Q: What is the target?

A: Translation initiation factor IF-3 from the Patescibacteria group, possibly just one domain of it.

Q: Here is the target sequence: MRNVYRRPPVHRKFYQLNQRIEASELRVIDAQNKQVGVMSRQEALQLGYDKQMDLVLIAATAKPPVAKLIDFSKFLYQEAKKEKAARKGIKKSVTKDIQISLFIGKADLERLINKGKEFLHEGNQLRVNLMLRGREMGKKPMALALVTRVLGQLGDINIVKEPRVEGRVIRAVVAKKKGTIKPVEPIKSVEIS

The starting minibinder has 63 residues: NEETIDLLERLAERAEREKFYYVDRSFDEGFSPEYQRRALARAMELNEIAKALYGRAIYLIHQ

A model of the two together, with the target as the first chain:
């Protein structure tokens, strides 16, 4: 089967649970990460049974290995929540496209520029595309100028890929400029007045 | 989905607290053996409820 359709499970990790834990001695912690004690595997398993909770191996390489006393479904939920929070803190950049034409009308161009600004504000890269059609193939300098002008209207940006002719398409890639909290300036450069 | 995930979490935590309440009663010899058995059965039912609620919340997180 081809991997065209993929939806990797978030909790792909294989966990040793209860009787599947092979270590003879365990450091046991509770659901709030408070230490319960260091005990034999048998004692840890009995504790889980007495409390009707699972014993989940979380640090197999520790000495002794660490197991958590928690229902497995709650553990998986906590792990999924942590991963979601980590994704929000590390927003993954995606490249979004806008398509313009050489003789695009003013209103349509303004709408696409505003859409591009929104994509950039969301933390994405923006790819600006201008497709040349028929007789427009002779107007590549004009097309380059239009794309360059569009980039100038996007506000504070970094050019990731300069505007360039790629066959019948003029393409550029930009990202929002990151300028907060950076006190480092070019030593010999013009000072920000 | 954020509101739904939060609701599912709250319901799951409630089911979990009720589960532990009945686990404690299932070991309390101050109750009849019949009551102790019913308390354990209820705790297991609540465990399945909490499991289902957490499972749904995980599903929504991955959407």
């Amino acid at each position: 089967m081809r991997n065209v359709y993929r939806r990797p499970p978030v909790h792909r990790k294989f966990y040793q649970l209860n009787q599947r834990i092979e270590a003879s001695e365990l450091r046991v912690i509770d659901a709030q990460n408070k230490q319960v004690g260091v005990m034999s595997r048998q004692e840890a398993l009995q504790l889980g049974y007495d409390k009707q909770m699972d014993l989940v191996l979380i640090a197999a390489t520790a000495k002794p290995p660490v197991a958590k006393l928690i229902d497995f479904s709650k553990f998986l939920y906590q792990e999924a929540k942590k991963e979601k929070a980590a994704r929000k803190g590390i927003k993954k950049s995606v490249t979004k496209d806008i398509q313009i034409s050489l003789f695009i009308g003013k209103a349509d161009l303004e709408r696409l520029i505003n859409k591009g600004k929104e994509f950039l504000h969301e933390g994405n890269q923006l790819r600006v595309n201008l497709m040349l059609r028929g007789r427009e193939m002779g107007k590549k300098p004009m097309a380059l100028a239009l794309v360059t002008r569009v980039l100038g209207q996007l506000g504070d940006i970094n050019i990731v890929k300069e505007p360039r002719v790629e066959g019948r398409v003029i393409r550029a890639v930009v990202a929002k400029k990151k300028g907060t909290i950076k006190p480092v300036e070019p030593i010999k450069s013009v000072e920000i007045s | 989905n954020e509101e739904t995930i939060d609701l599912l979490e709250r319901l799951a935590e409630r089911a979990e607290r009720e589960k532990f309440y009945y686990v404690d009663r299932s070991f309390d010899e101050g109750f009849s053996p019949e009551y102790q058995r019913r308390a354990l059965a209820r705790a297991m039912e609540l465990n399945e409820i909490a499991k289902a609620l957490y499972g749904r919340a995980i599903y929504l997180i991955h959407q």

Where do they meet?

A: Two binder helices lie across a mostly helical site, spanning target residues Y49 to M53 and D71 to R87. All structures and binding effects here are computed, and none has been tested experimentally.

Q: In the first trial, does F20L/Y54F/I58E make the starting binder stick better?

A: No, predicted binding is far worse. Originally, F20 on helix 1 touches target M53, while on helix 2, Y54 lies against target S73, K74 and Y77, and I58 against L76, Y77 and A80. The variant cannot be placed reliably. Putting a charge into that last, hydrophobic patch is a plausible cause, but shrinking F20 or removing the Y54 hydroxyl may also matter.

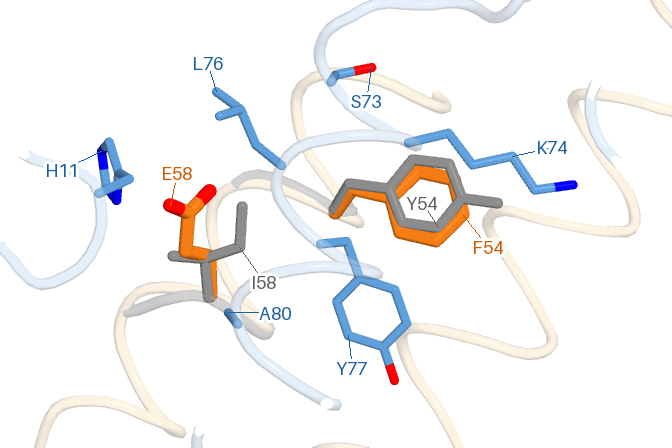
I58E and Y54F are overlaid on the earlier pose near target S73, L76 and Y77, with old side chains gray, new ones orange and target residues blue. The close-ups each come from a single predicted structure, whose polar contacts are dashed; some don't hold up in repeat predictions, and the text doesn't count them.

Q: Should E9R/N47S go into affinity maturation?

A: No, it seems to undermine modelled binding severely, leaving no dependable pose. E9 on helix 1 hydrogen-bonds to target Y77 and forms a salt bridge with target K81, which arginine would probably repel. Binder N47 has no steady contact here, though its mutation could contribute.

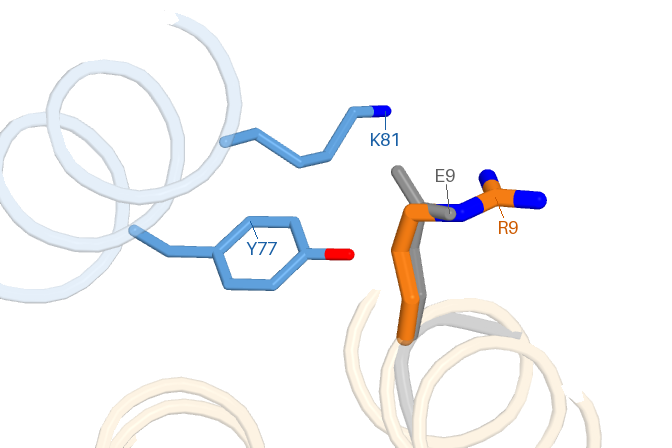
E9R is overlaid on the earlier pose beside target Y77 and K81.

Q: Does E9M/Y54E/I58Y make the association less stable?

A: Yes, it is predicted to be far less stable, with no clear docking arrangement. All three original residues touch target Y77. Methionine cannot keep the salt bridge, glutamate replaces an aromatic packing surface, and tyrosine may crowd the space I58 fills.

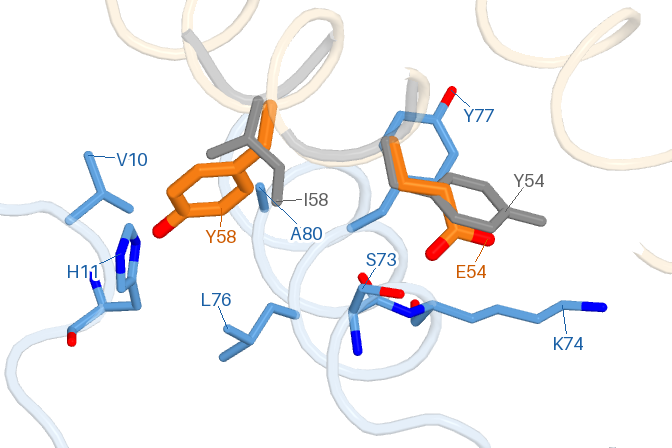
I58Y and Y54E are overlaid on the earlier pose near target K74, L76 and Y77.

Q: How would you sort I5V/A57Y/H62M: stronger binder, weaker binder or no change?

A: A much weaker binder, by prediction. Binder I5 and A57 meet target Y77 from separate helices, while H62 only grazes target V10 and A80. The variant's placement is uncertain. Tyrosine may not fit where alanine does, but that mutation is not tested alone.

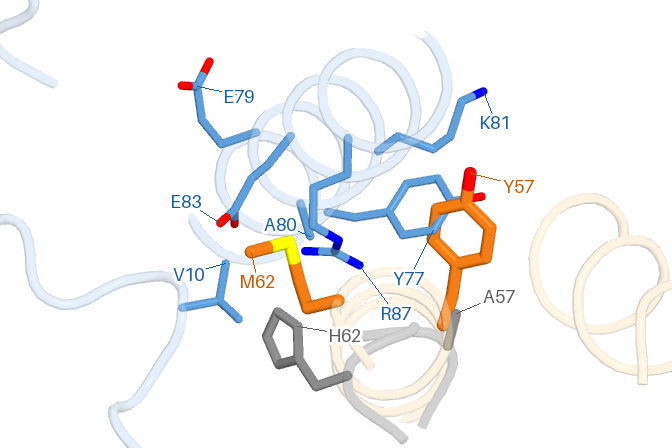
H62M and A57Y are overlaid on the earlier pose near target V10, Y77 and A80.

Q: Does K19R/F20I/M44R give a better grip?

A: Yes, predicted binding improves, and this becomes the working design. On helix 1, R19 keeps lysine's salt bridge to target D71 and hydrogen bond to the Q52 backbone, adding another to the target K51 backbone. I20 gives up the target M53 contact, and R44 on helix 2 rests against Q52 as methionine does. The added bond may help, but no mutation earns sole credit.

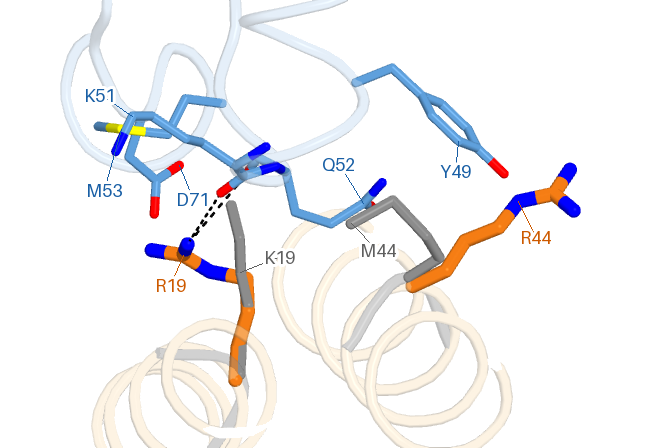
K19R and M44R appear near target K51, Q52 and D71, with the old binder overlaid on the new pose.

Q: Is E9K/V23A/F27N worth adding to that working design?

A: No, it is expected to weaken binding. K9 still touches target Y77 but loses the hydrogen bond and the K81 salt bridge. Farther along helix 1, A23 keeps target K51 but loses Q52, and N27 trades packing against target D50 and K51 for a bond to the D50 backbone. That bond and a new contact between binder L40 and target Y49 apparently cannot compensate.

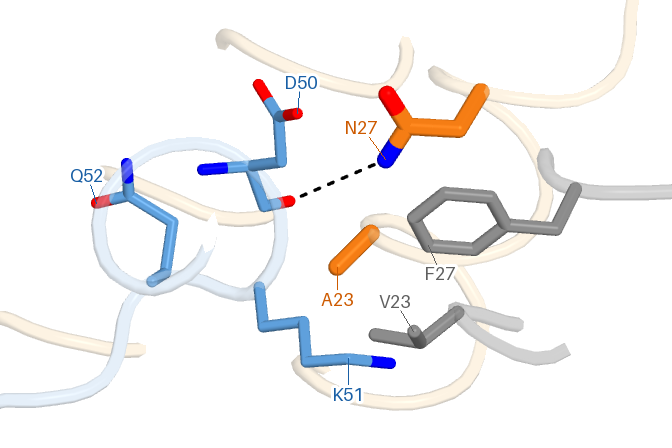
V23A and F27N are shown with target D50, K51 and Q52.

Q: Does E9H/L40Y destabilize the complex?

A: Yes, the modelled association is less stable. L40 on helix 2 only brushes target Y49, D50 and Q52, whereas tyrosine packs against all three and hydrogen-bonds to Q52 and the Y49 backbone. H9 keeps its bond to target Y77 but lacks the K81 salt bridge, and binder I5 and V23 lose target Y77 and Q52, respectively. These losses may outweigh the gains.

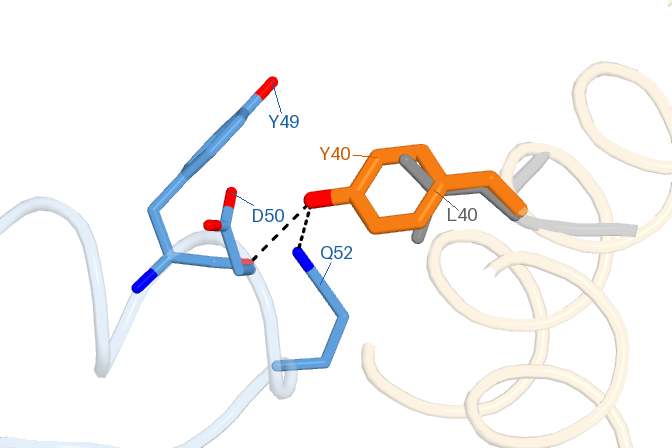
L40Y appears near target Y49, D50 and Q52, with the old binder overlaid on the new pose.

Q: Is the binder stronger, weaker or unchanged with E2R/E9D?

A: Far weaker, in the prediction. E2, at the start of helix 1, pairs with target K84 and K88, while arginine brings a like charge near K88. The shorter D9 still bonds to target Y77 but loses K81, suggesting that reach matters alongside charge. Target Q52 also loses its bond to binder R19 and its packing with V23.

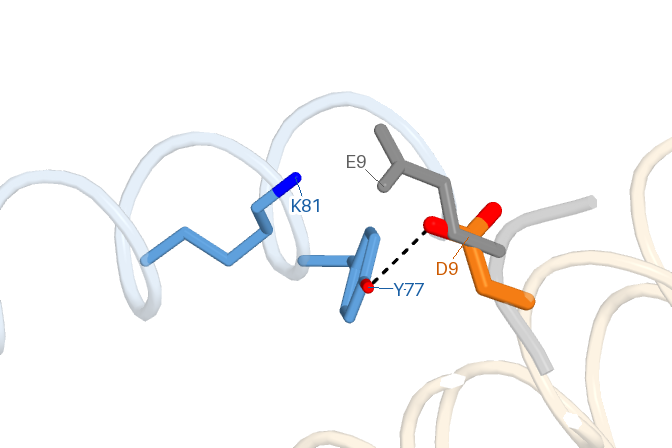
E9D is shown with target Y77 and K81.

Q: Does E2K/L7I/R19P help the binder stick?

A: No, computed binding is much worse, and no trustworthy pose emerges. K2 reverses a charge facing target K84 and K88. Proline cannot reproduce arginine's bonds to target K51, Q52 and D71, and may distort helix 1. Binder L7 has no steady contact to lose.

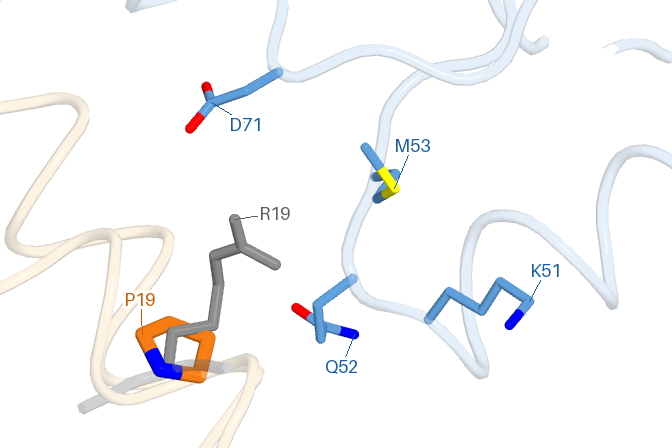
R19P is overlaid on the earlier pose near target K51, Q52 and D71.

Q: Does R10Y/I58V belong in the maturation round?

A: It is optional, as predicted binding seems unaffected, and the working design stays. Binder position 10 makes no lasting contact either way. V58 loses target L76 but retains Y77 and A80, so a smaller hydrophobic residue appears tolerable.

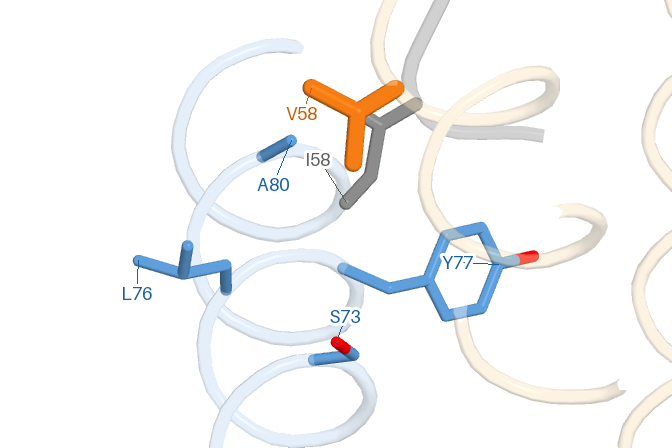
I58V is shown with target L76, Y77 and A80.

Q: Does L7Y/R10Q loosen the association?

A: No, computed stability is about the same, and neither mutation is kept. These helix 1 positions have no steady target contact before or after, which probably explains it.

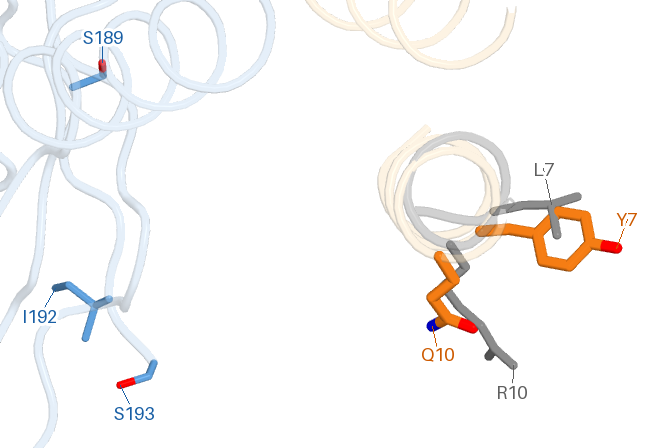
R10Q and L7Y are shown with target S189, I192 and S193.

Q: Which bin fits E3I/K51R: stronger, weaker or no change?

A: No change is predicted, so the working design stands. Binder position 3 stays out of steady contact. On helix 2, R51 keeps lysine's packing against target S73 and adds a salt bridge to target D54. The contacts do not explain why this brings no gain.

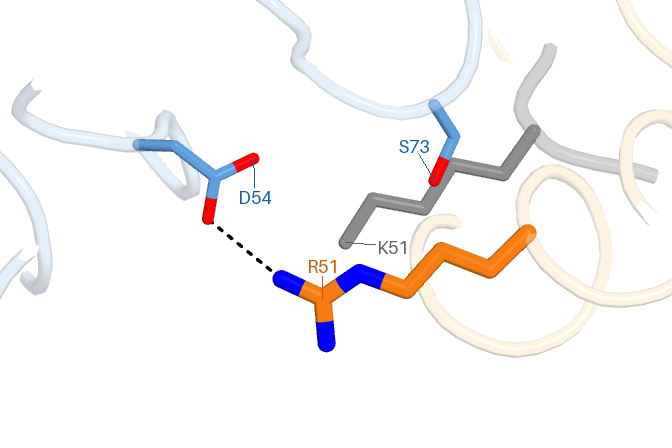
Binder K51R is shown with target D54 and S73.

Q: Does F27H/L40F make the binder hold on better?

A: Yes, modelled binding improves, and both mutations join the working design. H27 loses target K51 but stays against D50 and hydrogen-bonds to its backbone. F40 turns leucine's glancing contact with target Y49, D50 and Q52 into real packing. An aromatic ring may fill this space better. Tyrosine packs there too, and its poorer outcome may reflect the accompanying E9H, though neither trial isolates position 40.

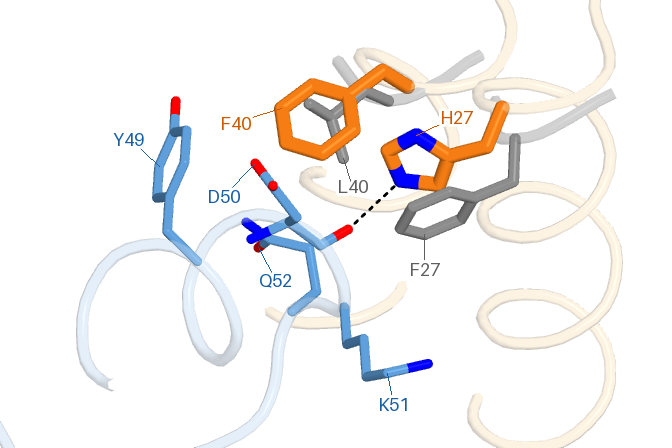
L40F and F27H are shown with target Y49, D50, K51 and Q52.

Q: Should E9N/Y54Q be taken into maturation?

A: No, predicted binding drops sharply, with no convincing pose. Asparagine lacks the charge that pairs E9 with target K81, and glutamine lacks the ring that Y54 sets against target S73, K74 and Y77. Either loss could be responsible.

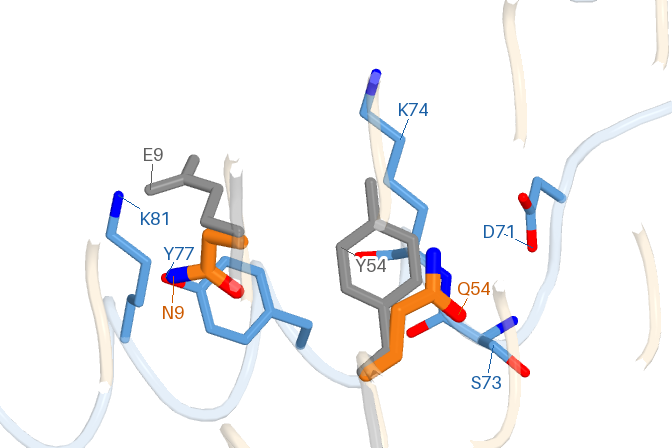
Y54Q and E9N are overlaid on the earlier pose near target K74, Y77 and K81.

Q: Does R19K/A50M make the complex less stable?

A: No, it is predicted to be more stable, and both mutations are kept. In the preceding working design, R19 touches target Q52 and bonds to the target K51 backbone, but no longer pairs with D71. K19 recovers that salt bridge and bonds to the Q52 backbone instead. On helix 2, M50 reaches target D71, where alanine makes no steady contact. Binder E16 gains packing against target K74, while E2 loses target K88. The gain may arise around D71, from either mutation or both.

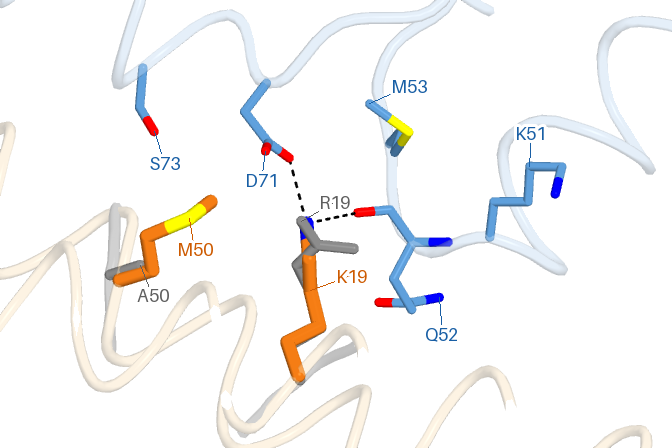
R19K and A50M are shown with target K51, Q52 and D71.

Q: Which design is best overall?

A: The one carrying F20I/F27H/L40F/M44R/A50M, with position 19 back to lysine. Its interface is confidently modelled, and its predicted binding is far better than the starting design's.

Its sequence is: NEETIDLLERLAERAEREKIYYVDRSHDEGFSPEYQRRAFARARELNEIMKALYGRAIYLIHQ

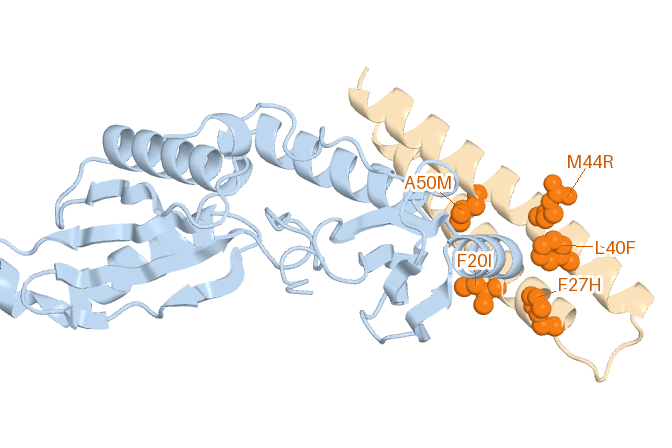
The final complex shows the target in pale blue and the binder in pale orange, with side chains that differ from the start as orange spheres.

Q: What does this target want from a binder?

A: The predictions favor surrounding target Y77 with binder I5, an aromatic Y54, a small A57, and hydrophobic residues at 58 and 61. They also favor glutamates at 2, 9 and 16, facing target K84, K81 and K74. Every trial replacing E9 fares worse, although always alongside other mutations.

Around target Y49 to Q52 and D71, they favor a positive side chain at binder position 19, histidine at 27 together with phenylalanine at 40, and methionine at 50. They disfavor designs with positive charges facing the target's lysines at binder positions 2 or 9, acidic residues at 54 or 58, bulk at 57, or proline at 19.